Mutating a minibinder against RuvC

The target is the crossover junction endodeoxyribonuclease RuvC from the Patescibacteria group: MRVLGVDPGFDRLGLAVVEGNPSKPTLVWSACVTPAKGSPEVRLAAVSAAVARAIKTYTPEVLAIEKLFFSTNRKTALKVGEARGAVLATAGAHELAVAEYSPQEVKLAVTGHGAADKTAIARMLPRLLTLPPKKRRDDELDAIAIALAGLSTPPR

The starting binder, a 93-residue miniprotein, is: SEEELRAFLRVLLRNHKAAKRIARRLLAKSKDPEERELFRMLIEQIRRFVRAAKRGASERELKYRLYFAQGLLGLLGIDTEDFVREVKKEAGE

The site includes the target's helical residues Glu105, Leu108, Ala109, Met124 and Arg127, with loops around Pro22, His113 and Thr153. The binder meets it with its second and third helices. Nothing here is measured: all structures and binding effects are computed. Each variant mutates the parent sequence, the best binder so far.

Q: Is glutamate 61 to leucine, with arginine 65 to valine, expected to increase affinity?

A: No; a large decrease is expected. Both original helix 3 residues rest against target Leu108, which their greasier replacements only graze. Hydrogen bonds to target His113 and Ser23 also disappear, and new contacts at target Glu100 and Tyr101 apparently do not compensate.

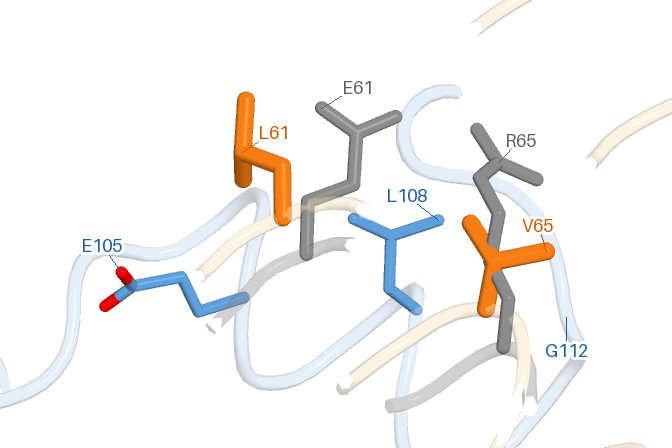
Glutamate 61 to leucine and arginine 65 to valine near Glu105 and Leu108, with old side chains gray, new ones orange and target residues blue. In every panel, a dashed line is a polar contact in that particular model; the text goes by what most predictions agree on, which may be fewer bonds.

Q: Do glutamate 61 to aspartate, phenylalanine 68 to methionine and leucine 75 to valine improve or worsen binding?

A: They are predicted to worsen it greatly. In helix 3 of the parent, Glu61 touches target Leu108, Phe68 covers target Val110, Thr111, Gly112 and Met124, and Leu75 meets target Arg127. The variant cannot be placed reliably, so its contacts are unknown.

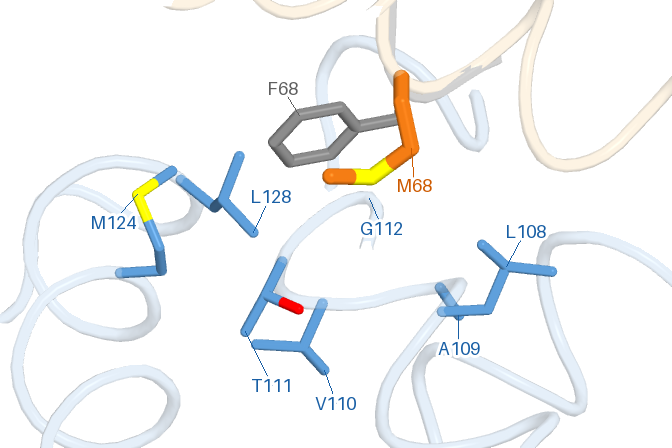
Phenylalanine 68 to methionine, overlaid on the parent's pose near target Val110, Thr111, Gly112 and Met124.

Q: Does glutamate 61 to aspartate, with tyrosine 64 to arginine, hurt binding?

A: Yes, predicted binding suffers. Tyr64 lies across target Glu105, Leu108, Ala109, Ala149, Ser152 and Thr153, hydrogen-bonding to the last. Arginine keeps most of this and adds a salt bridge to target Glu105, while the shorter Asp61 scarcely reaches target Leu108. A charge may be unwelcome on this partly nonpolar patch, though either mutation could be responsible.

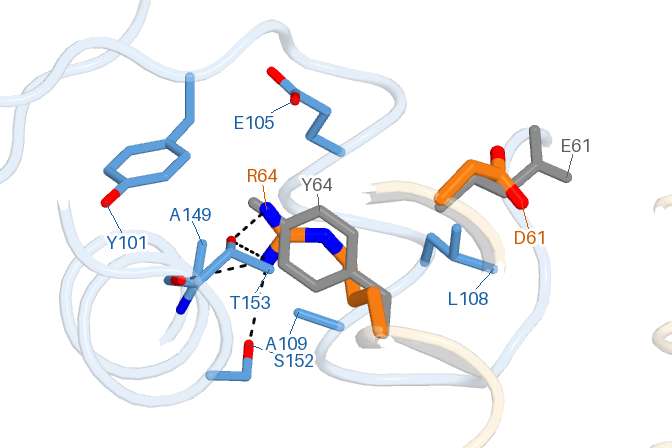
Tyrosine 64 to arginine and glutamate 61 to aspartate near target Glu105, Leu108 and Thr153.

Q: Would a variant with serine 1 to leucine and phenylalanine 68 to serine outcompete the parent?

A: No, it is predicted to lose badly. No dependable bound arrangement emerges. Ser1, at the binder's tip, only brushes target Asn21, so the likelier cause is replacing the broad Phe68 ring with a small polar group.

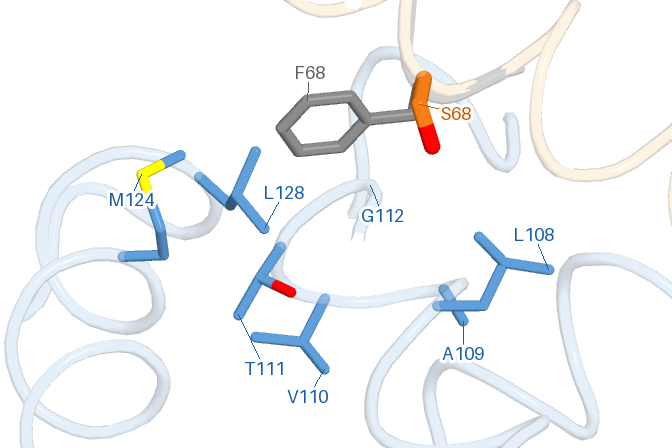
Phenylalanine 68 to serine, overlaid on the parent's pose near target Val110, Gly112 and Met124.

Q: Glutamate 59 to aspartate with arginine 65 to histidine: keep or toss?

A: Toss; modelled binding is much worse. Binder position 59 has no lasting target contact either way, and histidine still leans on target Leu108. Elsewhere, the hydrogen bond to target His113 and packing on target Ser23 are lost, for reasons the local contacts do not reveal.

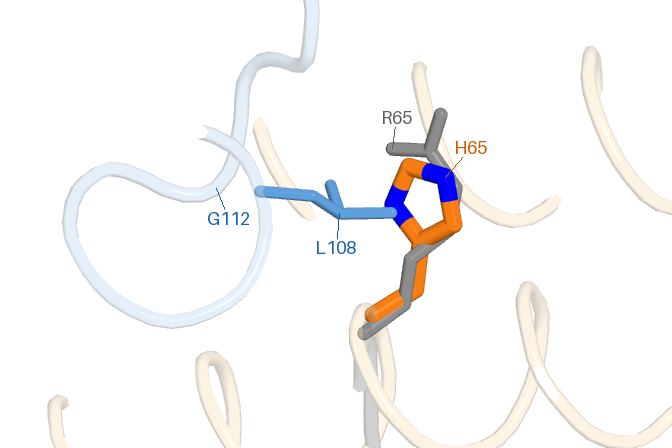
Arginine 65 to histidine near target Leu108 and Gly112.

Q: Are glutamate 59 to aspartate, tyrosine 64 to phenylalanine and phenylalanine 68 to methionine expected to increase affinity?

A: No; a large decrease is expected, and the variant's position on the target is uncertain. Phe64 lacks the hydroxyl that bonds to target Thr153, and Met68 trades a flat ring for a flexible chain. Suspicion falls on position 68, since every change there so far accompanies an unreliable placement.

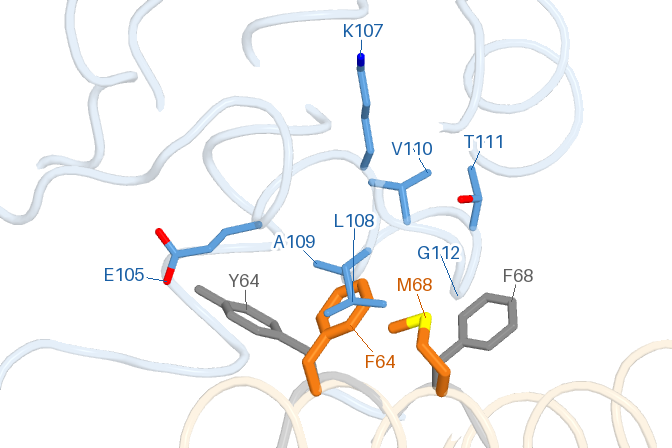
Tyrosine 64 to phenylalanine and phenylalanine 68 to methionine, overlaid on the parent's pose near target Glu105, Leu108 and Val110.

Q: Does arginine 48 to leucine, with arginine 60 to threonine, improve or worsen binding?

A: It is predicted to worsen it sharply. Arg48, in helix 2, packs against and hydrogen-bonds to target His113, which leucine hardly touches. Thr60, in helix 3, still meets target Thr153 but gives up the salt bridge to target Glu105. Both replacements probably lack reach, and neither is charged.

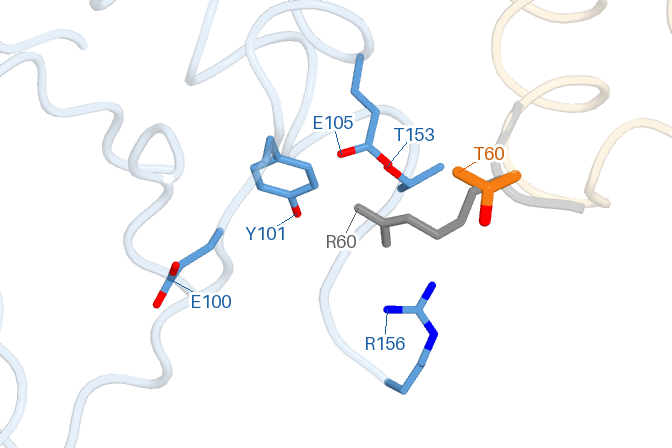
Arginine 60 to threonine near target Glu100, Glu105 and Thr153.

Q: Does tyrosine 64 to isoleucine, with glutamine 70 to methionine, hurt binding?

A: No, it is predicted to help, and this variant becomes the parent sequence. Ile64 keeps packing on target Glu105, Leu108, Ala109 and Thr153, without tyrosine's hydrogen bond. Met70 gives up glutamine's bond to target Ser23 and Glu61 leaves target Leu108, while Arg60 gains a bond to the backbone of target Glu100. A compact hydrophobic residue may suit position 64, though the credit cannot be divided.

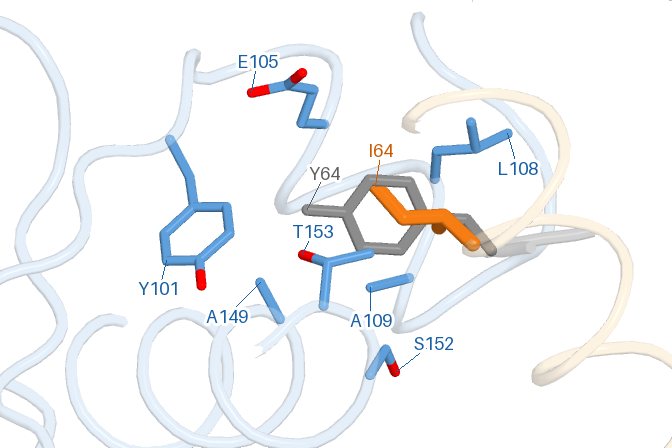
Tyrosine 64 to isoleucine near target Glu105, Leu108, Ala109 and Thr153.

Q: Would a variant with leucine 38 to glutamate and arginine 48 to glutamate outcompete the parent?

A: No, it is predicted to lose. In helix 2, Glu38 turns a glancing contact with target Arg127 into a salt bridge, but Glu48 loses hold of target His113. That loss plausibly outweighs the new charge pair.

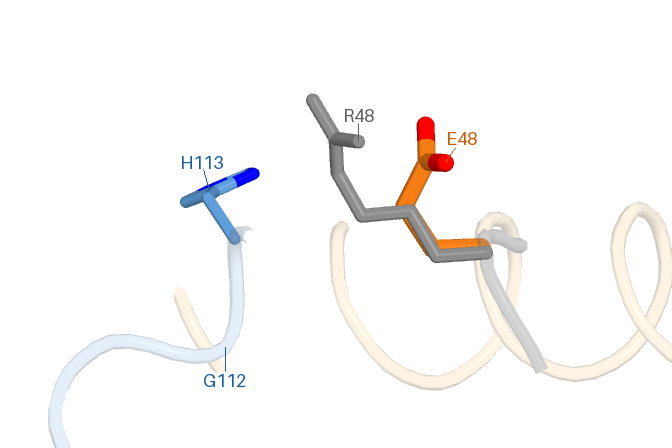
Arginine 48 to glutamate near target Gly112 and His113.

Q: Glutamate 34 to arginine with arginine 48 to methionine: keep or toss?

A: Either; predicted binding is about the same, and the parent stays. Arg34, in helix 2, replaces a salt bridge to target Arg127 with a like charge. Met48 packs on target His113 without a hydrogen bond, suggesting that both polar interactions are dispensable here.

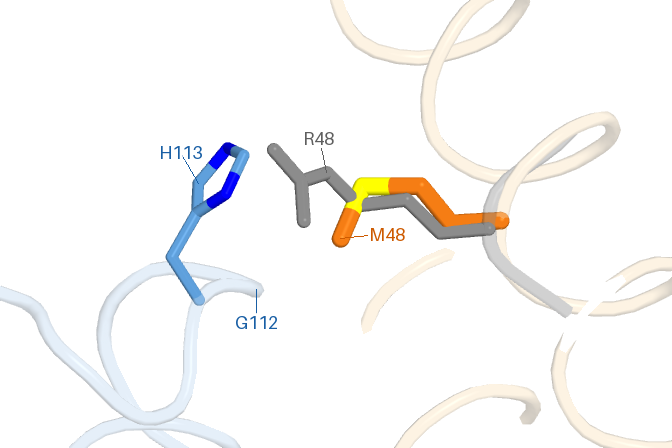
Arginine 48 to methionine near target Gly112 and His113.

Q: Is glutamine 45 to lysine, with arginine 60 to asparagine, expected to increase affinity?

A: No; a large decrease is expected, with no trustworthy model of the complex. Gln45, in helix 2, sits against target Gly112. Arg60 engages target Glu100, Tyr101, Glu105 and Thr153, a role that short, neutral asparagine probably cannot fill. Lys45 may share the blame.

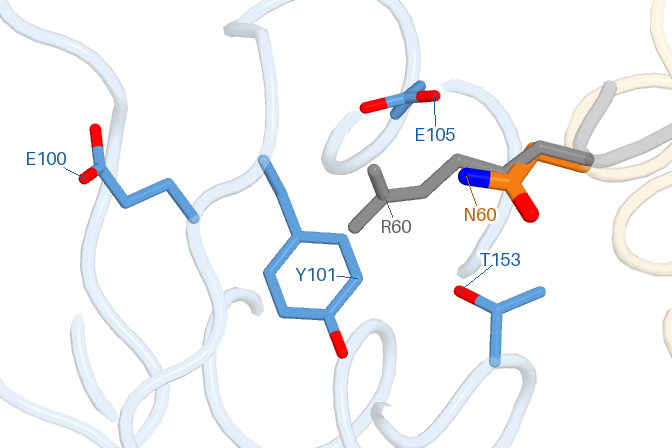
Arginine 60 to asparagine, with target Glu100, Tyr101, Glu105 and Thr153.

Q: Do glutamine 45 to leucine, arginine 48 to phenylalanine and arginine 65 to glutamine improve or worsen binding?

A: They are predicted to worsen it greatly. The three positions still pack on target Gly112, His113 and Leu108, respectively. The hydrogen bond to target His113 goes, but the Met48 variant tolerates that, so the contacts leave this drop unexplained.

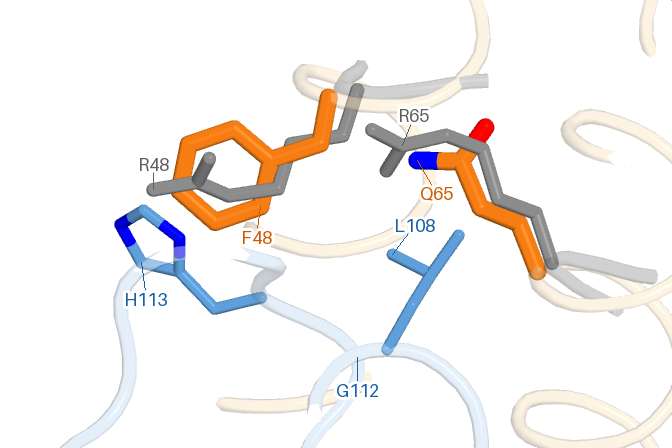
Arginine 48 to phenylalanine and arginine 65 to glutamine near target Leu108, Gly112 and His113.

Q: Do asparagine 15 to histidine, lysine 63 to glutamine and glycine 71 to methionine hurt binding?

A: No, they are predicted to help, and all three join the parent sequence. Position 15, in helix 1, stays off the interface, and position 63 only skims the area around target Thr153. In helix 3, Gly71 merely brushes target Ser23, whereas methionine reaches target Pro22, Pro25, Leu128 and Leu148. Filling this hydrophobic space is the likeliest source of the gain. Binder Phe68 and Met70 also pick up target Leu128 and Pro22, respectively.

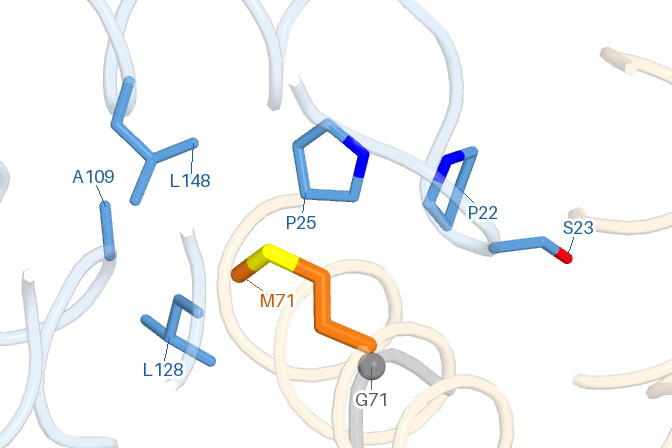
Glycine 71 to methionine near target Pro22, Pro25, Leu128 and Leu148.

Q: Would a variant with glutamate 37 to valine and phenylalanine 68 to asparagine outcompete the parent?

A: No, it is predicted to lose heavily. Val37, in helix 2, forfeits a salt bridge to target Arg127. Asn68 bonds to the backbone of target Ala109 but abandons the ring's packing from target Val110 to Leu128, probably a poor trade on a largely nonpolar surface.

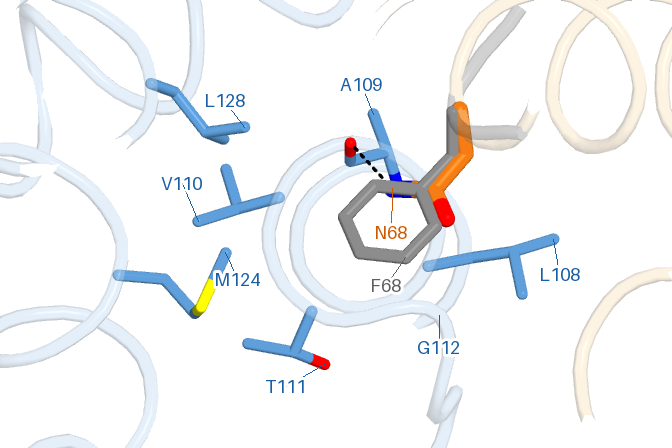
Phenylalanine 68 to asparagine near target Ala109, Val110, Met124 and Leu128.

Q: Tyrosine 67 to alanine with alanine 69 to leucine: keep or toss?

A: Keep; predicted binding improves, and both are carried forward. In helix 3, Ala67 retains tyrosine's contacts with target Pro22 and Ser152 but drops target Leu151, while position 69 makes no lasting target contact before or after. Less bulk may ease the fit, but the contacts offer no clear explanation.

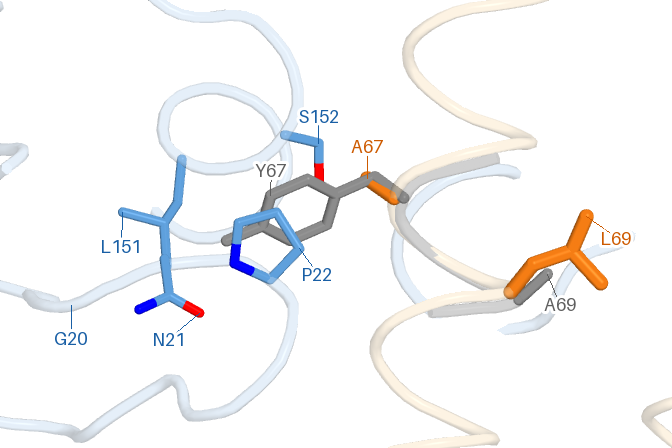
Tyrosine 67 to alanine and alanine 69 to leucine, with target Pro22, Leu151 and Ser152.

This variant is the best overall, with a confidently modelled interface and far better predicted binding than the start: SEEELRAFLRVLLRHHKAAKRIARRLLAKSKDPEERELFRMLIEQIRRFVRAAKRGASERELQIRLAFLMMLLGLLGIDTEDFVREVKKEAGE

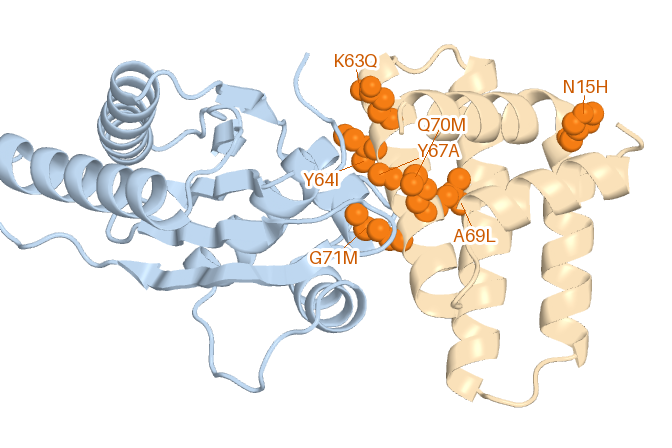
The final complex, with the target pale blue, the binder pale orange and side chains that differ from the start as orange spheres.

For this target, the predictions favor a hydrophobic core on binder helix 3: aromatic Phe68 over target Val110 and Met124, compact Ile64 on target Leu108 and Ala109, and long Met71 reaching target Pro22, Leu128 and Leu148. Beside target Pro22, small Ala67 and nonpolar Met70 suffice.

Around that core, they favor positively charged Arg60 facing target Glu105, and a long, flexible residue at binder position 48, arginine or perhaps methionine, against target His113. The best design also retains Glu37 by target Arg127, Gln45 by target Gly112 and Arg65 by target Leu108.

They argue against replacing Phe68 or Arg65, shortening Arg60, or giving up packing to gain a salt bridge or hydrogen bond. Because every variant combines mutations, each preference for a single position remains an inference.